# Design review: a minibinder against a MarR family regulator

The target is a DNA-binding MarR family transcriptional regulator from Actinomycetes.

Target sequence: MGTAEDLELAEALEALLQRVACSQADSDLESMAGRDMSLTQFRCLVALAVEDEAIPIHQLAEQLHMSLPTAGRTIDRLVAQHLVIRREDPHDRRVRRVCVSAEGKQVVTGIDKARHEALLAFVHSLDPSDSARLQDALRPIVGPTSPQQHRLEGRHA

Starting binder sequence: RREKILKKTRKFLKDVNEPEASFMLAQTEKFLDQVDDDEDDEKVLPKVIFLIINFYYFFYYLDQ

The two are predicted to dock like this:
Amino acid sequence: MGTAEDLELAEALEALLQRVACSQADSDLESMAGRDMSLTQFRCLVALAVEDEAIPIHQLAEQLHMSLPTAGRTIDRLVAQHLVIRREDPHDRRVRRVCVSAEGKQVVTGIDKARHEALLAFVHSLDPSDSARLQDALRPIVGPTSPQQHRLEGRHA
Amino acid sequence: RREKILKKTRKFLKDVNEPEASFMLAQTEKFLDQVDDDEDDEKVLPKVIFLIINFYYFFYYLDQ
Repeated sequence: MGTAEDLELAEALEALLQRVACSQADSDLESMAGRDMSLTQFRCLVALAVEDEAIPIHQLAEQLHMSLPTAGRTIDRLVAQHLVIRREDPHDRRVRRVCVSAEGKQVVTGIDKARHEALLAFVHSLDPSDSARLQDALRPIVGPTSPQQHRLEGRHA
Repeated sequence: RREKILKKTRKFLKDVNEPEASFMLAQTEKFLDQVDDDEDDEKVLPKVIFLIINFYYFFYYLDQ
């Protein structure tokens, strides 16, 4: 009984994310699709976008639980696309540090904006009573707790 | 046209571990089952990519 109810809720959450994707505006998504970017490249870009300083490639690999060779190849592609910048480590020239470029930050910000707008469009499509019930259900789970999901957080607006 | 979108989705998921890639592909198939047949491939693929990104963010924050 509890297992069946948990499965139904999990499927409902998946269905919710499916519905949010249908609400996406085409313009920002077309730019993303046209860049020939992989999910792995996107993960690296997001991780670098939240860093205040350039970090060593091995640190990025550890944070994302990927092999160093995969991280290196991914960074090479991002640099070629002008989304990531390499810098020399001031104390060891053999260590390469990486950070997001201005264009790379714009990619991350654009996707974040598109995601937020899709969520708003989905919520806007709900009857006010359904929206209120959903908000009440979510409040004990996400708020008024500390804003961990907004740890985007020290960098987001 | 379905297979064309799935082929591009697999390319997007390059270097993703097998359990995660398999999950994302299953979600993509569910999405394609629900999409109207008269919608252009050019409009469907970006929504699939965004679906995958939404799932990535959802699970990423659950692990944090």

All structures and effects on binding described here are computed, not measured.

## Trial 1: F31->L and Y57->K

Binder F31 rests on target A21 and C22, while binder Y57 lies against target F42 and R115 and hydrogen-bonds to D112. Together, F31->L and Y57->K are predicted to destabilize the complex, and neither is kept.

L31 loses target A21 but gains a backbone hydrogen bond to Q18. K57 forms a salt bridge with target D112, but leaves F42 and sits near the positive R115. Lost aromatic packing may outweigh the new bonds.

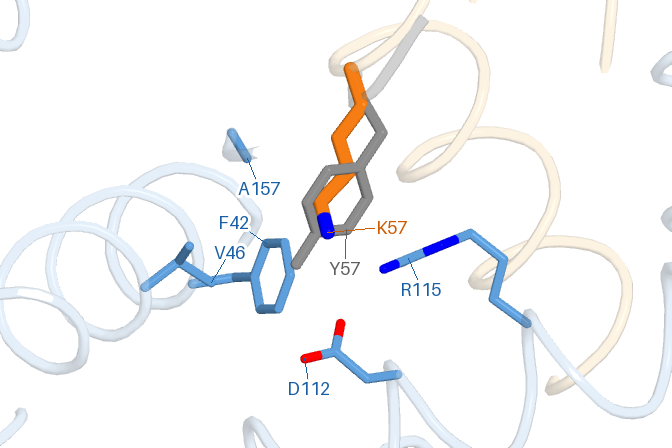
Y57->K beside target F42, D112 and R115, with the old side chain gray, the new one orange and target residues blue. In every panel, a dashed line is a polar contact in that particular model; the text goes by what most predictions agree on, which may be fewer bonds.

## Trial 2: K11->A, D15->A and F58->I

Binder K11 grazes target D36 and S38, binder D15 meets target T70, and binder F58 covers target L17. With K11->A, D15->A and F58->I, predicted binding is greatly reduced, so the starting design stays.

A11 has no lasting contact, A15 only brushes target T40, and I58 still reaches target L17. Losing the aspartate or the ring may matter, but these modest changes do not explain so large a drop.

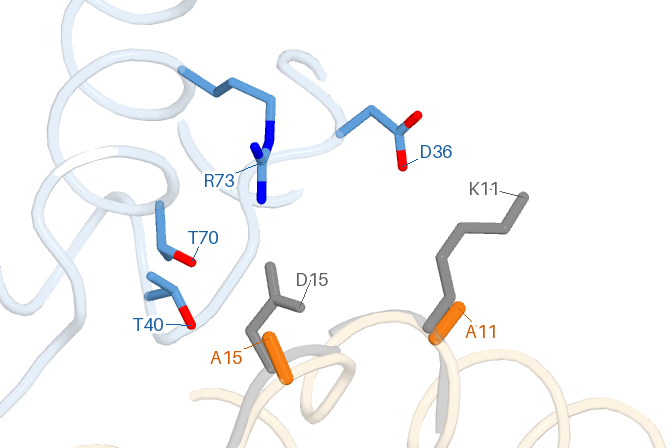
D15->A and K11->A with target D36, T40, T70 and R73.

## Trial 3: K11->R, L13->I and F23->N

Binder K11 skims target D36 and S38, while binder L13 and F23 touch target L39 and E14, respectively. Predicted binding is essentially unchanged by K11->R, L13->I and F23->N, which are not adopted.

R11 stays peripheral, and I13 and N23 disengage. Binder F12 picks up target M32 and binder M24 reaches target L39, which may compensate.

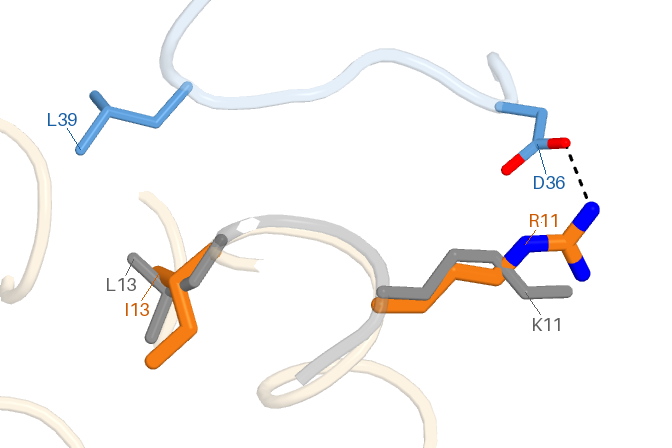
K11->R and L13->I near target D36 and L39.

## Trial 4: F12->Y, I49->V and I53->Y

Binder F12 lies along target M37, S38 and L39, binder I49 grazes target M32, and binder I53 nestles among target M32, F42 and I111. The modelled interface deteriorates under F12->Y, I49->V and I53->Y, and the swaps are dropped.

Y12 keeps the same contacts, including a backbone hydrogen bond with target L39, while V49 falls out of reach. Y53 trades target M32 for L39. A bulky, polar-tipped ring may suit this hydrophobic patch poorly, though no swap is tested alone.

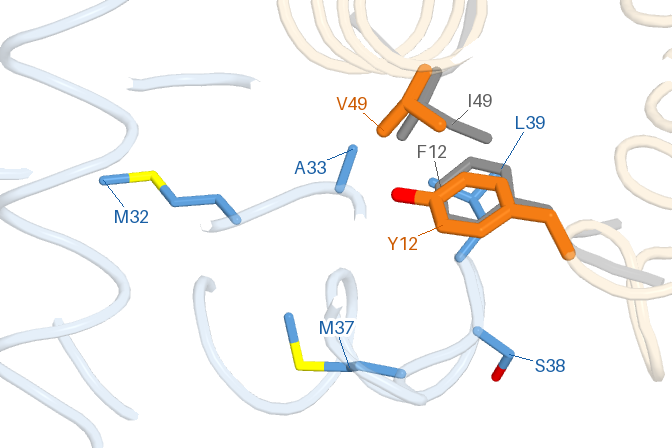
F12->Y and I49->V with target M32, A33, M37, S38 and L39.

## Trial 5: Q34->M and Y61->F

Neither Q34 nor Y61 of the binder touches the target consistently. Q34->M and Y61->F are expected to leave affinity about the same and are not carried forward.

M34 now leans on target Q18, apparently to little effect, and F61 remains unengaged.

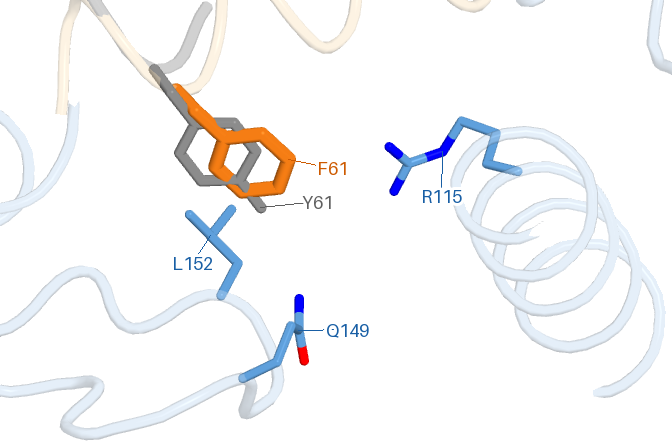
Y61->F with target R115, Q149 and L152.

## Trial 6: F23->Y and Y57->K

Binder F23 sits against target E14, and binder Y57 engages target F42, D112 and R115. Combining F23->Y with Y57->K is expected to reduce affinity, so the starting design remains the best design so far.

Y23 adds a hydrogen bond to target E14, and K57 again pairs with target D112 close to R115. As in trial 1, binder positions 56 and 57 both lose target F42, suggesting a shared cost of the lysine in this setting.

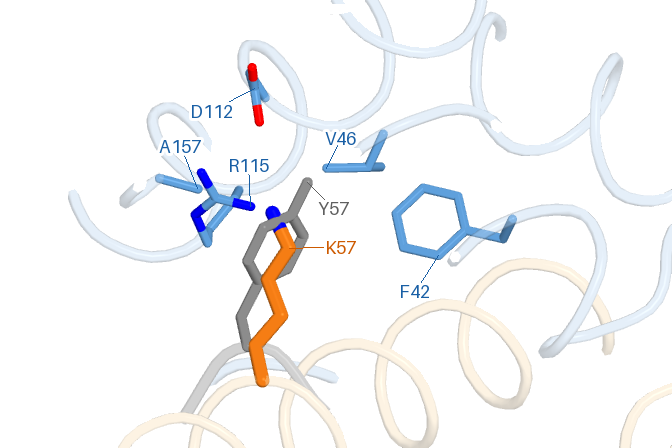
Y57->K among target F42, V46, D112 and R115.

## Trial 7: P46->A and N54->E

Binder P46 touches target L29, and binder N54 makes only glancing contact with target L17, V20, A21 and R115. P46->A and N54->E are predicted to stabilize the complex, and this becomes the best design so far.

A46 reaches target E30 as well as L29, and E54 settles against target L17 and V20. Binder K47 gains a hydrogen bond to the backbone of target C22, and binder F50 gains target V20. Replacing proline may help the binder's third helix seat itself, although the longer side chain at 54 could equally contribute.

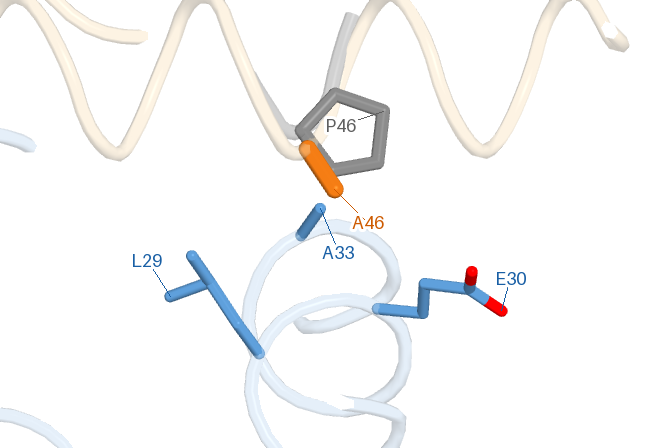
P46->A beside target L29, E30 and A33.

## Trial 8: L13->F, L51->M and E54->Q

Binder L13 contacts target L39, binder L51 meets target Q18 and A21, and binder E54 rests on target L17 and V20. After L13->F, L51->M and E54->Q, the modelled interface deteriorates sharply, and all are discarded.

F13 and M51 keep their partners, but Q54 shifts to target R115, which binder Y57 loses. Removing a negative charge near that arginine may hurt, as may a poorer fit at 13 or 51. The contacts cannot separate these possibilities.

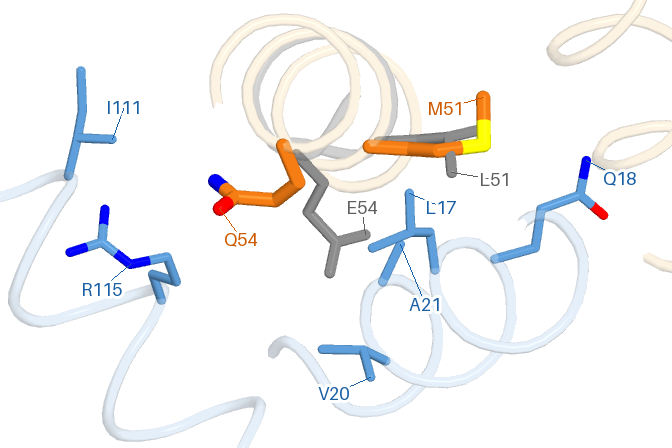
L51->M and E54->Q with target L17, Q18, V20, A21 and R115.

## Trial 9: Q34->M and Y57->K

Binder Q34 has no regular partner, while binder Y57 now lies on target F42, V46 and R115. Predicted binding is reduced with Q34->M and Y57->K, leaving the trial 7 design in place.

M34 touches target Q18, and K57 once more exchanges ring packing for a salt bridge to target D112 beside R115. Since Q34->M appeared harmless in trial 5, the lysine is the likelier cause.

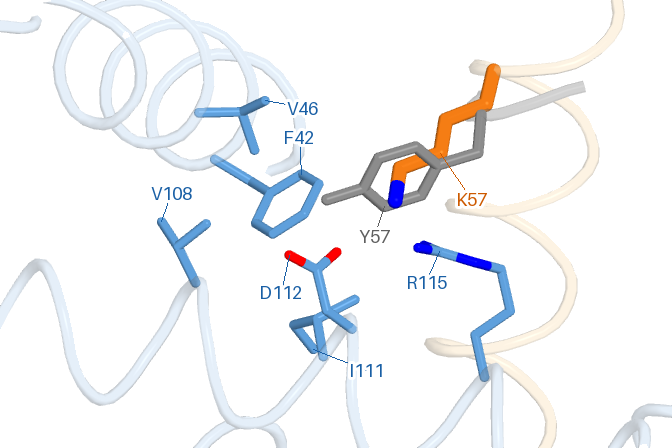
Y57->K with target F42, V46, I111, D112 and R115.

## Trial 10: A46->L, E54->V and Y56->A

Binder A46 touches target L29 and E30, binder E54 meets target L17 and V20, and binder Y56 spans target L39, F42 and R43. A46->L, E54->V and Y56->A leave predicted binding about level and are not kept.

L46 contacts target L29 and A33, V54 makes only faint contact, and A56 retains just target L39. New salt bridges, including binder E20 with target R43, may offset the losses. Neither E54 nor Y56 appears indispensable.

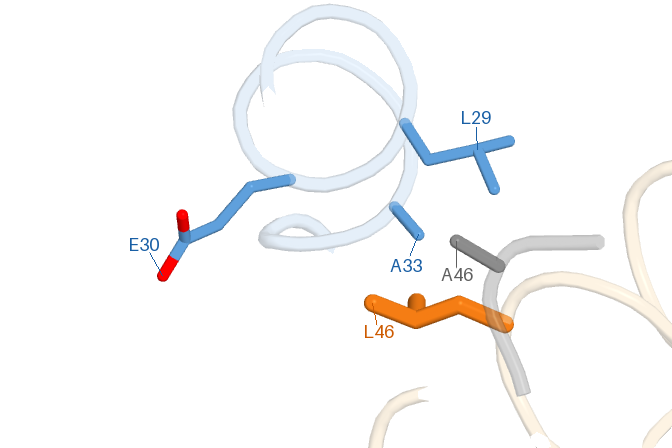
A46->L next to target L29, E30 and A33.

## Trial 11: E54->R and Y57->D

Binder E54 lies against target L17 and V20, and binder Y57 against target F42, V46 and R115. E54->R with Y57->D is predicted to destabilize the complex severely, so the best design so far stands.

R54 presses against the like-charged target R115, D57 holds no lasting contact, and binder I53 loses target I111. Repulsion combined with lost hydrophobic packing is a plausible explanation.

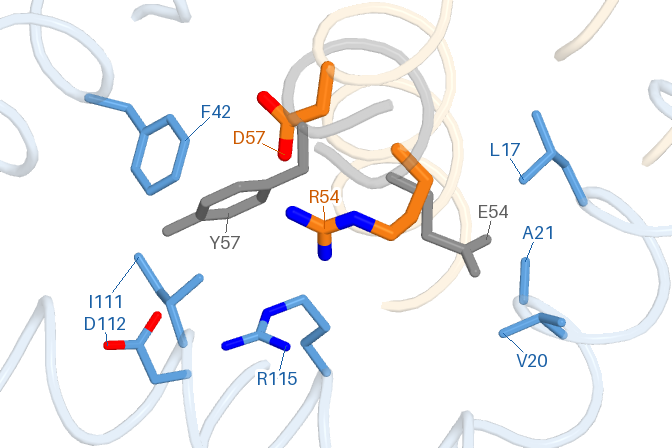
Y57->D and E54->R with target L17, V20, F42, D112 and R115.

## Trial 12: K43->D and F55->D

Binder K43 leans on target E30, and binder F55 covers target E14 and L17. The swaps K43->D and F55->D are expected to reduce affinity and are set aside.

D43 puts a negative charge near target E30, and D55 only skims target L17. Binder Q27 also loses its hydrogen bonds to target Q18. Both sites adjoin target glutamates, so aspartate is probably a poor match at either.

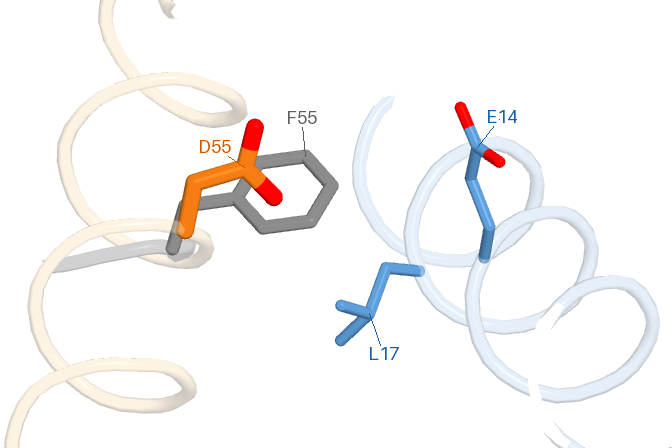
F55->D beside target E14 and L17.

## Trial 13: Y56->D, Y57->K and Y61->F

Binder Y56 contacts target L39, F42 and R43, binder Y57 contacts target F42, V46 and R115, and binder Y61 is unengaged. With Y56->D, Y57->K and Y61->F, the modelled interface improves, and all three enter the best design so far.

D56 keeps target L39 and forms a salt bridge with target R43, as does binder E20. K57 lies against target R115 despite their like charges, binder E54 also reaches that arginine, and F61 stays free.

Y57->K accompanied predicted losses earlier, and Y61->F appeared neutral. The pairing around target R43 is therefore the likeliest source of the gain, though Y56->D is not isolated.

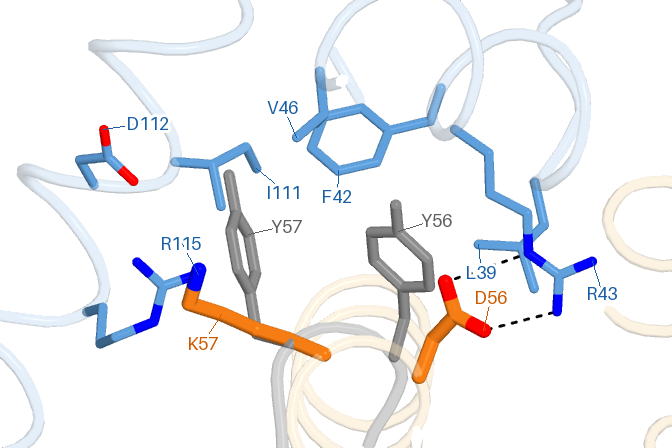
Y57->K and Y56->D with target L39, F42, R43, D112 and R115.

## Trial 14: F50->Q and F58->A

Binder F50 is surrounded by target V20, A21, Q24, L29, A114, R115 and A118, and binder F58 rests on target L17. Predicted binding is reduced by F50->Q and F58->A, so both rings stay.

Q50 retains only target Q24 and L29, and A58 no longer reaches the target. The smaller side chains probably leave hydrophobic surface uncovered.

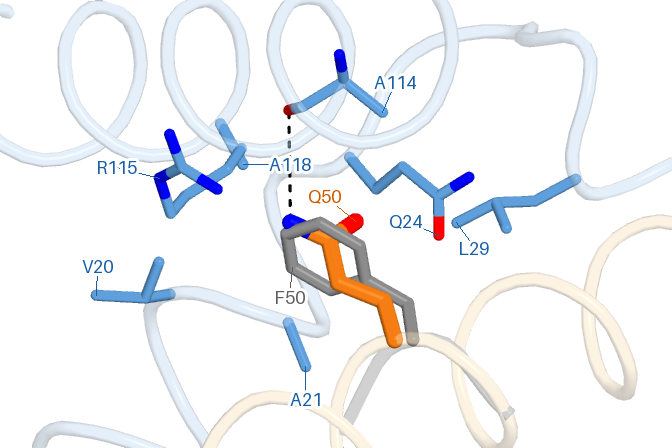
F50->Q among target V20, A21, Q24, L29, A114, R115 and A118.

## Trial 15: Q27->L, F31->L and F55->I

Binder Q27 hydrogen-bonds to target E14 and Q18, binder F31 covers target Q18, A21 and C22, and binder F55 meets target E14 and L17. Q27->L, F31->L and F55->I are together predicted to destabilize the complex and are not retained.

L27 touches target E14 but cannot make side-chain hydrogen bonds. Both leucines bond to target Q18 through their backbones, yet L31 loses the ring's packing and I55 merely grazes target L17. Hydrophobicity alone seems insufficient along this target helix.

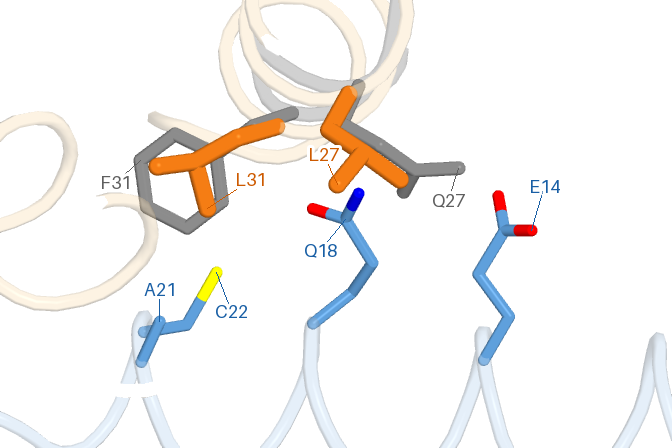
F31->L and Q27->L with target E14, Q18, A21 and C22.

## Trial 16: D38->E and E42->K

Binder D38 sits in a loop with no consistent target contact, and binder E42 brushes target E30. Expected affinity is about unchanged by D38->E and E42->K, and neither is adopted.

E38 remains free, and K42 seems too loosely engaged with target E30 to benefit from the opposite charge.

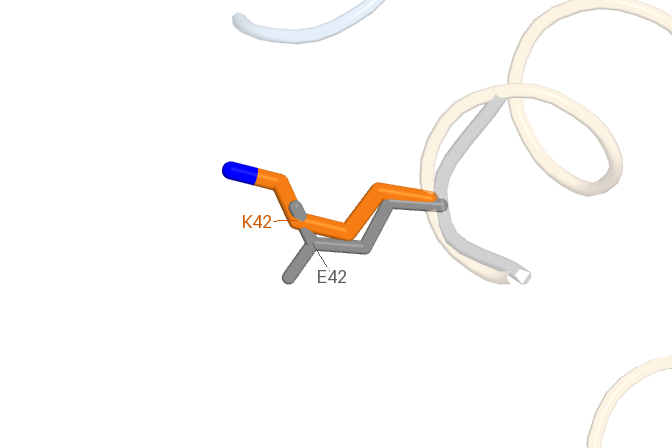
E42->K, with no target residue close enough to be drawn.

## The final design and what the target wants

The best design overall comes from trial 13. It carries P46->A, N54->E, Y56->D, Y57->K and Y61->F. Its predicted binding is improved over the start, and its interface is modelled with confidence.

Final binder sequence: RREKILKKTRKFLKDVNEPEASFMLAQTEKFLDQVDDDEDDEKVLAKVIFLIIEFDKFFYFLDQ

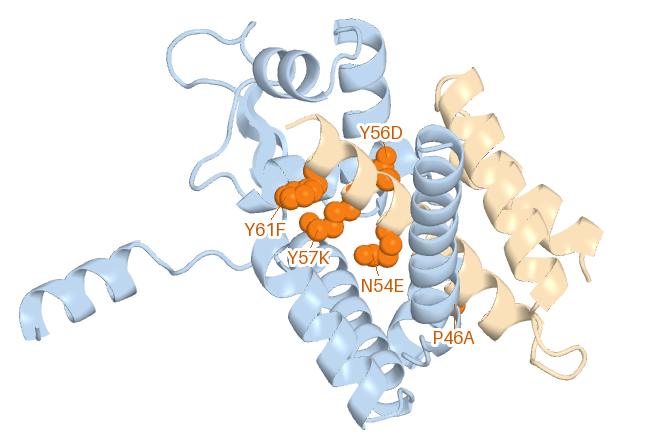
The whole final complex, with the target pale blue, the binder pale orange and side chains that differ from the start as orange spheres.

The predictions favor a hydrophobic face on the binder's third helix: F50 between target V20, L29 and A114, L51 on target A21, I53 on target F42 and I111, and F55 and F58 over target L17. On the second helix they favor hydrogen-bonding Q27 and aromatic F31, while binder F12 holds the target stretch from M37 to L39. Because swaps came in groups, these individual preferences are inferences.

Around that face, the predictions favor alanine over proline at binder position 46 and acidic side chains facing target arginines. In the final model, binder D56 and E20 pair with target R43, binder E54 with target R115, and binder D15 with target R77. Lysine at 57 features in a predicted gain only alongside D56 and F61. Otherwise, tyrosine looks safer.

The predictions disfavor shrinking the rings at binder positions 31, 50, 55 and 58, placing aspartate against target E14 or E30, and putting arginine at binder position 54 beside target R115. The swaps tried at binder positions 34, 38, 42 and 61 appear to offer little.